# A helical minibinder against an ASCH domain

The starting design was a minibinder of 78 residues, with its first and third helices laid against the target. That target was an ASCH domain-containing protein from Ovalentaria, possibly a single domain of it.

Target sequence: MVLVIVETQWSRVVASRAGTNGKGAKKNLKMFHTSEKCVLFGCACFADMAVQVPCLSFRQPYAGLVLDGVKTVESRWRPLLAPLENQTLAVHVAQRDWEGSEWRAVLSGLLGMDSAQIEALLESGERFGRGVVAGLVDVGRTWLCPASLQGKDLQCLEQSAVVIGLQEKHLTNLSNPRWLKAPLRAPGGRDLWTIEIPAKLLP

Starting design: MRLTLREQIIREFRELALRQYAKAEREFRRPGAGRERVLEWIERIERRLASVSESEFYDVLMEASDEFQELMRELRRQ

Modelled complex:
């Protein structure tokens, strides 16, 4: 019956699928009795440690662009990321694509990438598939982009955000992007939510 | 000053180890056995976690899990 709590891959310790519970019942299979959790003492403790991390979902290609360091500014109409200044954000890869193509115009027109470079970048961003937390990024300051900003200053921000039309949006610096060691399957959420990331996945 | 995620794990490591010791201690023949050894062991692992490279960090957690289990078994026999 109890097969195993292989659980977490700790199983090696735990899982002695406890035998049937006949006599063990009365003594509760002393070992099992002394703690069904006892088998988990040492092994469950540290190899399964995890951290709680705020998480935001990005449609592709933007998730990959963040994690590969091309997109270093996030833009939003509301200052969603302002409370996260100086914290680490988990990057979730949404199932759907971004519904426009302006990012391609920025990559080719402002950043000067040719088709082969763009396709390589898109391929890199899909390395873990979708519906997953794929990486981490550090969150800097959030500020309001002035309605009057124009010219080269605006173009530099548009290159960094890989978005055109930043006036009156809240901009947030992103730095130190890094991919997890392996993808963490997770449903997306609206806005920010908290995700638990096992220590074994941290880069 | 913000802690990295690894530093957060290191901070939590001590609390977790002490909680697991307290649970294991309930089954010891002598309550309190090995407390000093466990504290010294915790400090040693904390130093390792803080000093190893990113690629070794999880290996230390796995090794610590095995070491702790063996230490608890030893203390239970006392």
């Amino acid at each position: 019956m109890v097969l195993v709590i292989v659980e977490t891959q700790w199983s090696r310790v735990v899982a002695s699928r406890a035998g049937t519970n006949g006599k063990g019942a009365k003594k509760n299979l002393k070992m099992f009795h002394t703690s069904e959790k006892c088998v988990l003492f040492g092994c469950a403790c540290f190899a399964d440690m995890a951290v709680q991390v705020p998480c935001l979902s990005f449609r592709q290609p933007y998730a990959g662009l963040v994690l590969d360091g091309v997109k270093t500014v996030e833009s939003r109409w509301r200052p969603l990321l302002a409370p996260l200044e100086n914290q680490t954000l988990a990057v979730h890869v949404a199932q759907r694509d971004w519904e426009g193509s302006e990012w391609r115009a920025v990559l080719s027109g402002l950043l000067g990438m040719d088709s082969a470079q763009i396709e390589a970048l898109l391929e890199s961003g899909e390395r873990f598939g979708r519906g997953v937390v794929a990486g981490l990024v550090d969150v800097g300051r959030t500020w309001l982009c002035p309605a009057s900003l124009q010219g080269k200053d605006l173009q530099c921000l548009e290159q960094s955000a890989v978005v055109i039309g930043l006036q009156e949006k809240h901009l947030t610096n992103l730095s130190n992007p890094r991919w997890l060691k392996a993808p963490l399957r997770a449903p997306g959420g609206r806005d920010l939510w908290t995700i638990e990331i096992p220590a074994k996945l941290l880069p | 000053m913000r802690l990295t995620l690894r530093e957060q794990i290191i901070r939590e490591f001590r609390e977790l180890a002490l909680r697991q010791y307290a649970k294991a201690e309930r089954e010891f023949r002598r309550p309190g056995a090995g407390r000093e050894r466990v504290l010294e062991w915790i400090e040693r692992i904390e130093r390792r976690l803080a000093s190893v490279s990113e690629s070794e960090f999880y290996d230390v957690l796995m090794e610590a899990s095995d070491e702790f289990q063996e230490l608890m078994r030893e203390l239970r026999r006392q």

Every structure and binding effect here was predicted by a model, and experiments might show something different.

The binder gathered around F46, in a loop of the target, surrounding it with F13, L16 and A17 from helix 1, W41 from helix 2, and L61, A64 and F68 from helix 3. Binder Y58 and S65 hydrogen-bonded to the backbone of the neighbouring target residue, A47. Near the binder's N-terminus, L5 rested on a largely hydrophobic target patch formed by V51, V53, T88, L136 and L202.

Each design was made from the best one so far, which we'll call the parent sequence, and compared with it.

## The N-terminal loop

We begin with R2S, which ranked about level with the parent sequence. The binder's arginine had leaned against target Q87, whereas the small serine hydrogen-bonded to target T88. The binder shifted, bringing its M1 to target L202 and its Q8 to target V51 and Q52. These new contacts brought no net advantage, and R2 stayed.

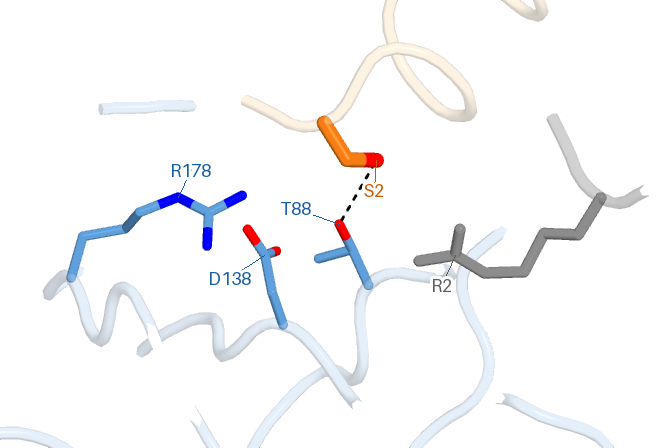
R2S is shown near target T88, D138 and R178, with the old side chain gray, the new one orange and target residues blue. The close-ups each come from a single predicted structure, whose polar contacts are dashed; some don't hold up in repeat predictions, and the text doesn't count them.

## Around the target's F46 loop

S65A, in helix 3, ranked far worse. Alanine lacks the hydroxyl with which serine had bonded to the backbone of target A47, and the binder could no longer be placed with confidence. A small polar side chain here probably helped align helix 3 with the loop.

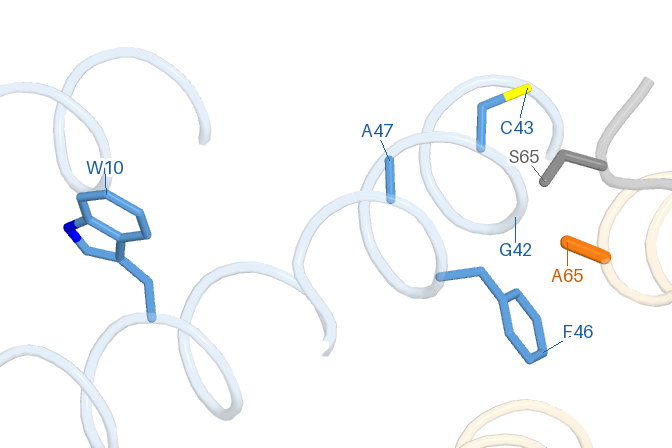
S65A is shown with target W10, G42, C43, F46 and A47.

With F68I, further along that helix, predicted affinity decreased. Isoleucine still touched target F46, as phenylalanine had, but the binder moved and its S65 lost the bond to target A47. A shorter, branched side chain may have been a poor substitute for a broad aromatic face.

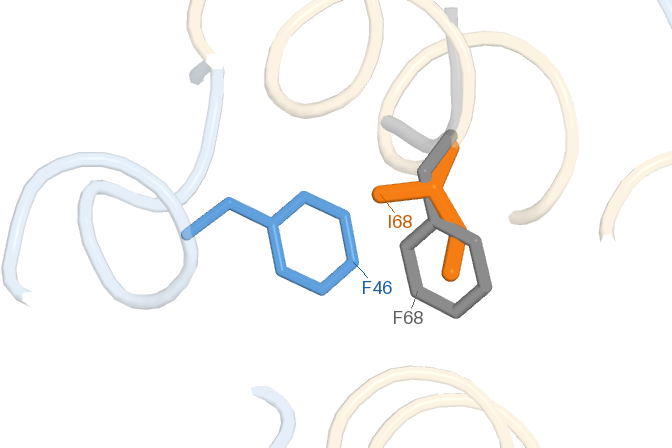
F68I is shown beside target F46.

F13P, in helix 1, ranked far lower than the parent sequence. Proline kept the contacts with target F46 and M49, yet the surroundings rearranged: despite some new contacts, binder I9 left M49, A17 left F46, and S65 lost its bond to A47. Proline cannot donate a backbone hydrogen bond, so it likely distorted the helix as well as removing a large ring.

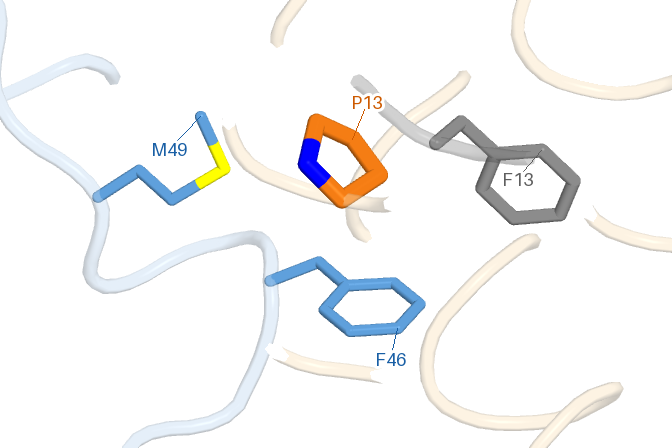
F13P is shown against target F46 and M49.

## Along helix 3

R73E improved predicted binding. Neither the arginine nor the glutamate held a lasting contact with the target, so although the pose shifted, the contacts did not explain the gain. The charge reversal may have acted through longer-range electrostatics. This design became the parent sequence.

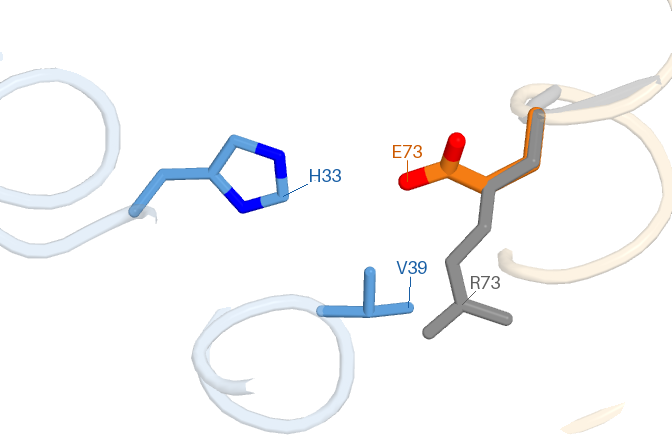
R73E is shown with target H33 and V39.

Y58R underperformed that new parent in silico. The tyrosine had lain against target A47, A199 and K200 and bonded to the A47 backbone; arginine retained only K200. Helix 1 also traded contacts, with binder L5 slipping off target V53 and T88. A flexible, charged chain apparently could not span this site as the ring had.

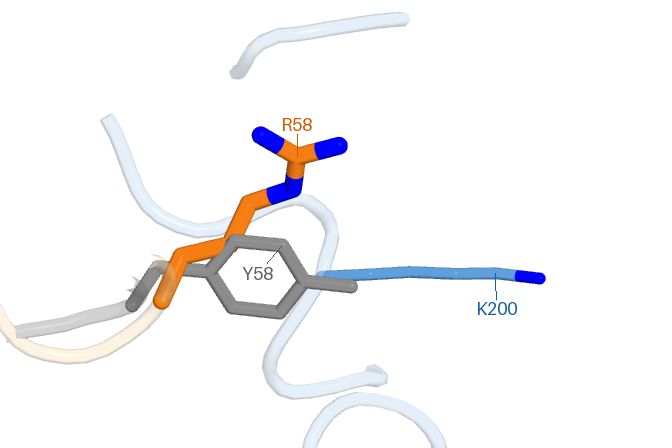
Y58R is shown next to target K200.

## The strand patch

Predicted affinity decreased sharply with L5K. Leucine had nestled among target V51, V53, T88, L136 and L202, and with lysine no reliable binding arrangement emerged. The likely cost was putting a charged group, which prefers water, onto a mostly nonpolar surface.

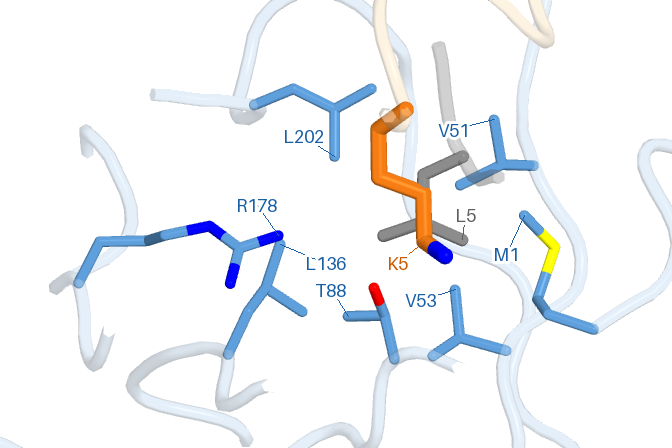
L5K is shown with target V51, V53, T88, L136 and L202.

## The flanks of the interface

Y58F and Q69F came together, and predicted binding was essentially unchanged. Binder F58 preserved the packing against target A47, A199 and K200, though both it and S65 now lacked a bond to A47. At binder position 69, glutamine had touched target V39 and C43, while phenylalanine reached L29, F41 and C43. Either those hydrogen bonds were dispensable or the new packing offset their loss; the pair could not tell us which. Neither change was kept.

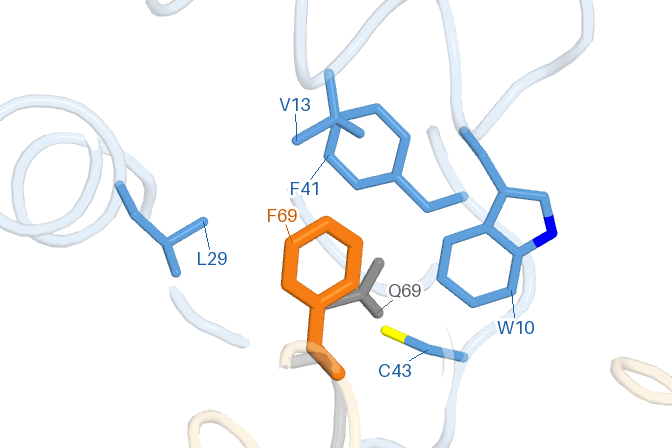
Q69F is shown with target W10, V13, L29, F41 and C43.

R19D, a charge reversal on helix 1, ranked much the same as the parent sequence. Neither side chain engaged the target steadily, which was consistent with a position fairly indifferent to charge. R19 remained.

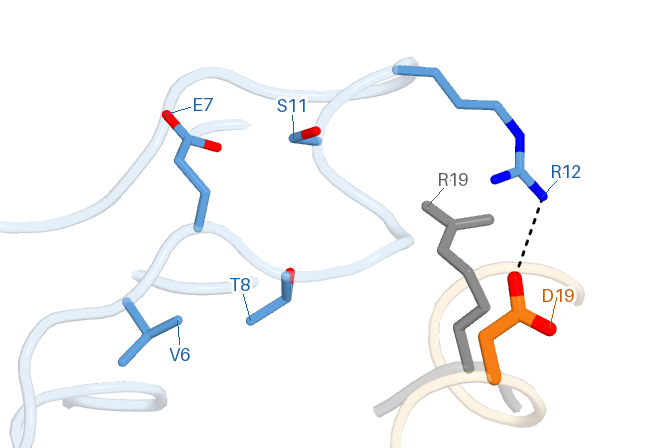
R19D is shown with target V6, E7, T8, S11 and R12.

## The aromatic side chains near F46 and A47

W41G, in the binder's second helix, greatly reduced predicted binding. Tryptophan had pressed against target F46, and glycine offered no side chain to replace it. As the binder resettled, its Q20 reached F46, but L61 lost that contact and S65 lost a bond to the F46 backbone. The change probably removed a wall of the pocket, and flexible glycine may also have weakened the helix.

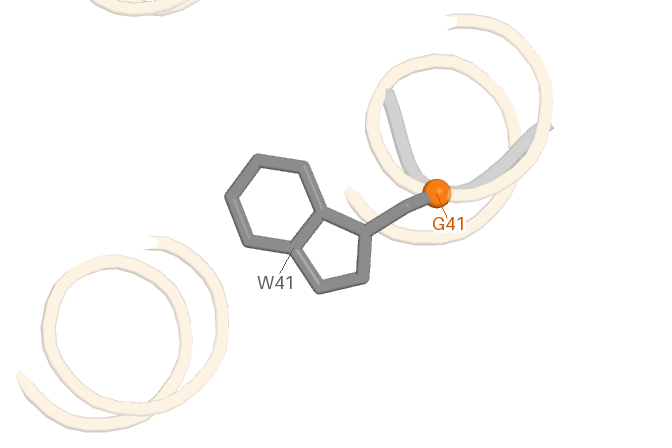
W41G is shown with no target residue near enough to draw.

The design carrying Y58W ranked far worse. Tryptophan still met target A47 and K200, but gave up tyrosine's contact with A199 and its bond to A47. Binder M62 moved onto A47, while S65 lost its bond there. Since the design containing F58 had lost the same bonds without falling in rank, the fit of the bulkier ring seemed the likelier problem.

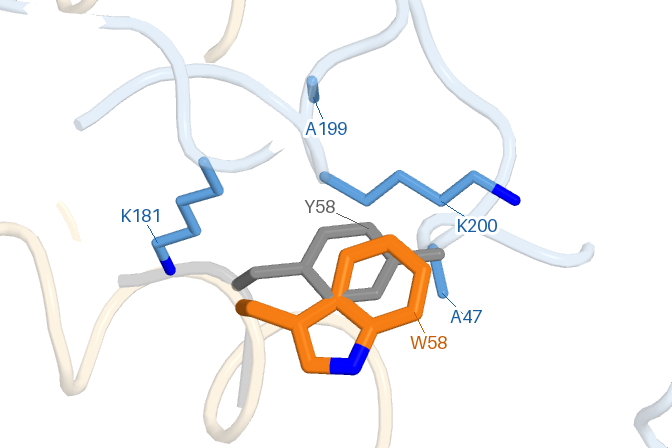
Y58W is shown among target A47, K181, A199 and K200.

## Helix 1 along the target's loop and strand

E12Q outperformed the parent sequence in silico. The binder's glutamate had only grazed target M49 and A50, whereas glutamine hydrogen-bonded to the A50 backbone. An amide can donate a hydrogen bond as well as accept one, and carries no charge, which may have suited this strand. Binder Q8 also engaged target V51 and Q52, and binder E54 left target P203 for a salt bridge with R178, while L5 and I9 each lost some packing. Q12 was carried forward alongside E73.

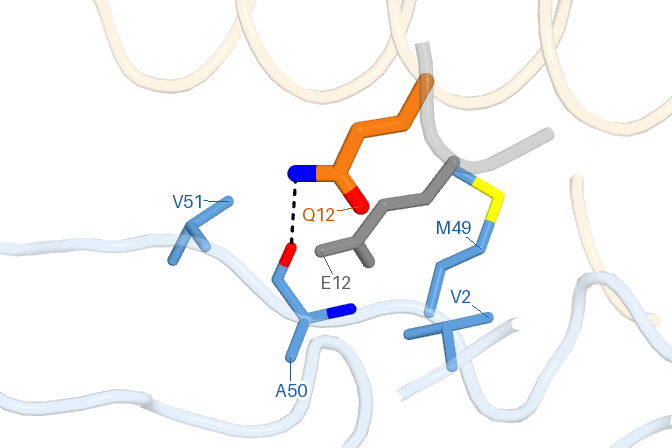
E12Q is shown with target V2, M49, A50 and V51.

Q12L combined with R19V ranked far lower, and the model found no convincing placement for the binder. Leucine could not make glutamine's bond to target A50, while R19 had had no stable partner to lose. That made position 12 the natural suspect, but valine is a poor helix former, and the effects were not separated.

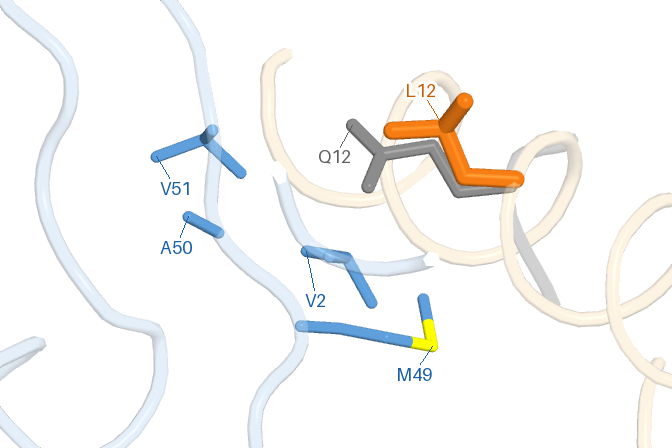
Q12L is overlaid on the parent's pose near target M49, A50 and V51.

Predicted affinity increased with L16K and E54I. Binder L16 had touched target F46 and M49. Lysine stayed against F46 and added a hydrogen bond to the backbone of target C45 and a salt bridge with D48. Its hydrocarbon stem can pack while its charged tip reaches polar partners, and this loop offered both opportunities.

On helix 3, binder position 54 exchanged its salt bridge with target R178 for nonpolar contact with L202, and binder M62 and S65 settled against target A44. Neither change could be credited alone, and both entered the parent sequence.

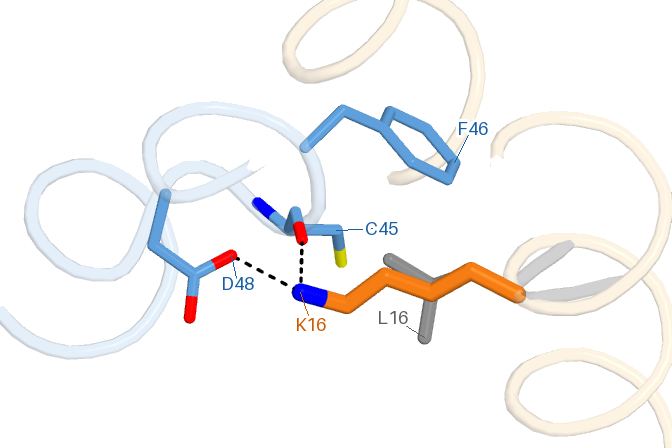
L16K is shown with target C45, F46 and D48.

## The strand patch and the loop together

L5K paired with M62R ranked far worse. Leucine had covered target V51 and T88; lysine kept only V51 and sat near the like charge of target R178. Binder M62 had lain on target A44 and A47, whereas arginine scarcely reached A47. Both changes may have hurt, although L5K alone had already been very damaging in an earlier parent.

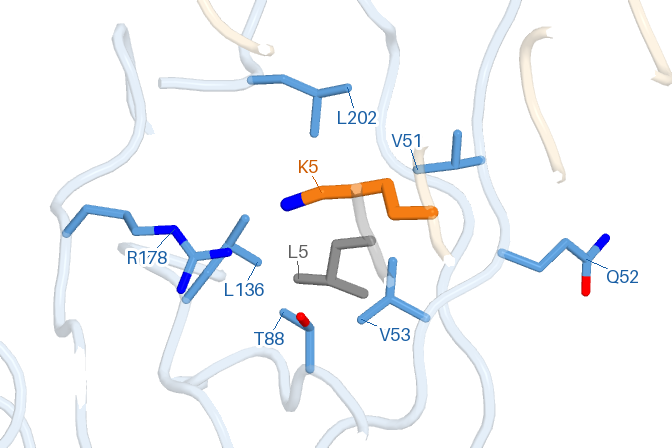
L5K is shown with target V51, T88, R178 and their neighbours.

For L5Q with F13Y, predicted binding was greatly reduced, and no trustworthy pose emerged. Both changes added polarity, one where binder L5 had met target V51 and T88, the other where F13 had met F46 and M49. The result fitted a preference for nonpolar side chains at these sites, without showing which change mattered more.

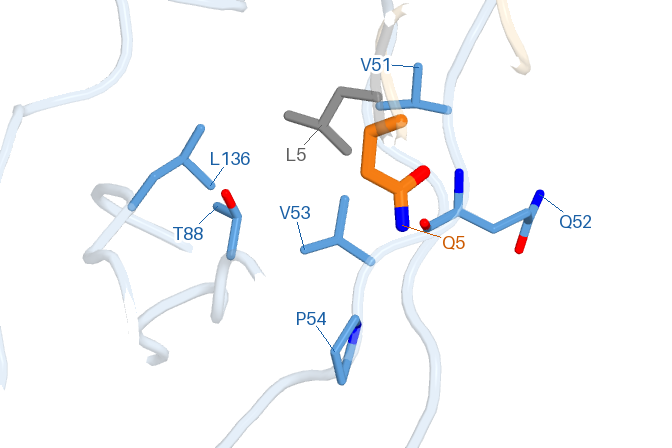
L5Q is overlaid on the parent's pose near target V51, V53, T88 and L136.

## The lining of the F46 pocket

F68Y left the ranking about where it was. Phenylalanine had contacted target C45 and F46, and tyrosine contacted C43, A44 and F46. Elsewhere, binder L18 and Q20 gained contacts while M62, A64 and S65 lost some. Taken with F68I, this suggested that the ring mattered and an added hydroxyl was tolerated. The parent sequence kept F68.

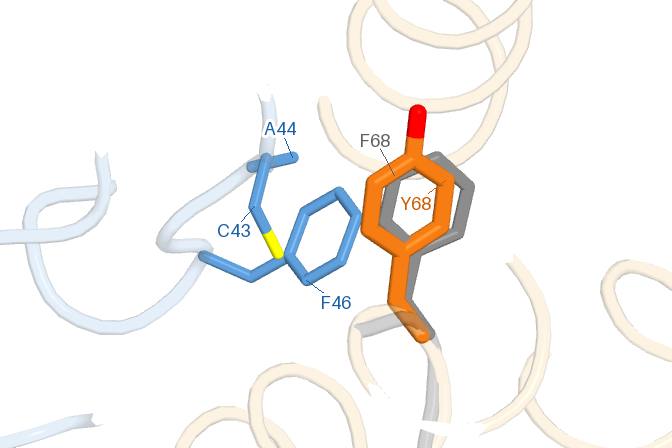
F68Y is shown with target C43, A44 and F46.

A17L underperformed by a wide margin in silico. The binder's alanine had sat directly against target F46, and with leucine the binding arrangement became uncertain. The larger side chain probably took up space that F46 needed.

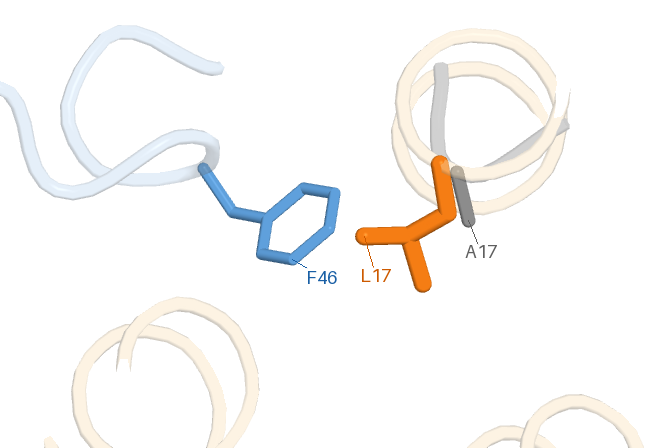
A17L is overlaid on the parent's pose beside target F46.

## The whole interface

The best design overall carried E12Q, L16K, E54I and R73E. It ranked far better than the starting design, and its interface was predicted with confidence.

Final design: MRLTLREQIIRQFREKALRQYAKAEREFRRPGAGRERVLEWIERIERRLASVSISEFYDVLMEASDEFQELMEELRRQ

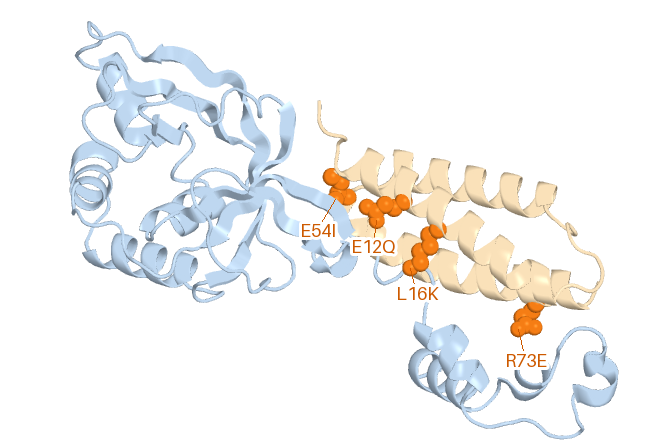
The final complex is shown with the target pale blue, the binder pale orange and side chains that differ from the start as orange spheres.

So what did this target want from a binder? The predictions favored a closely fitted hydrophobic pocket for target F46, with aromatic side chains at binder positions 13, 41 and 68, a small one at 17, and L61 and A64 completing the lining. They favored leucine at binder position 5 on the strand patch, and a ring of tyrosine's size at 58, between target A47, A199 and K200.

Around that core, they favored polar groups able to reach the target's backbone: binder S65 at the F46 loop and Q12 at A50. Binder K16, beside target D48, and I54, against target L202, were favored as a pair, and E73 helped for reasons the contacts did not reveal.

The predictions argued against charge, and probably polarity, at binder position 5, proline at 13, extra bulk at 17, arginine or tryptophan at 58, and removing the hydroxyl at 65 or the rings at 41 and 68.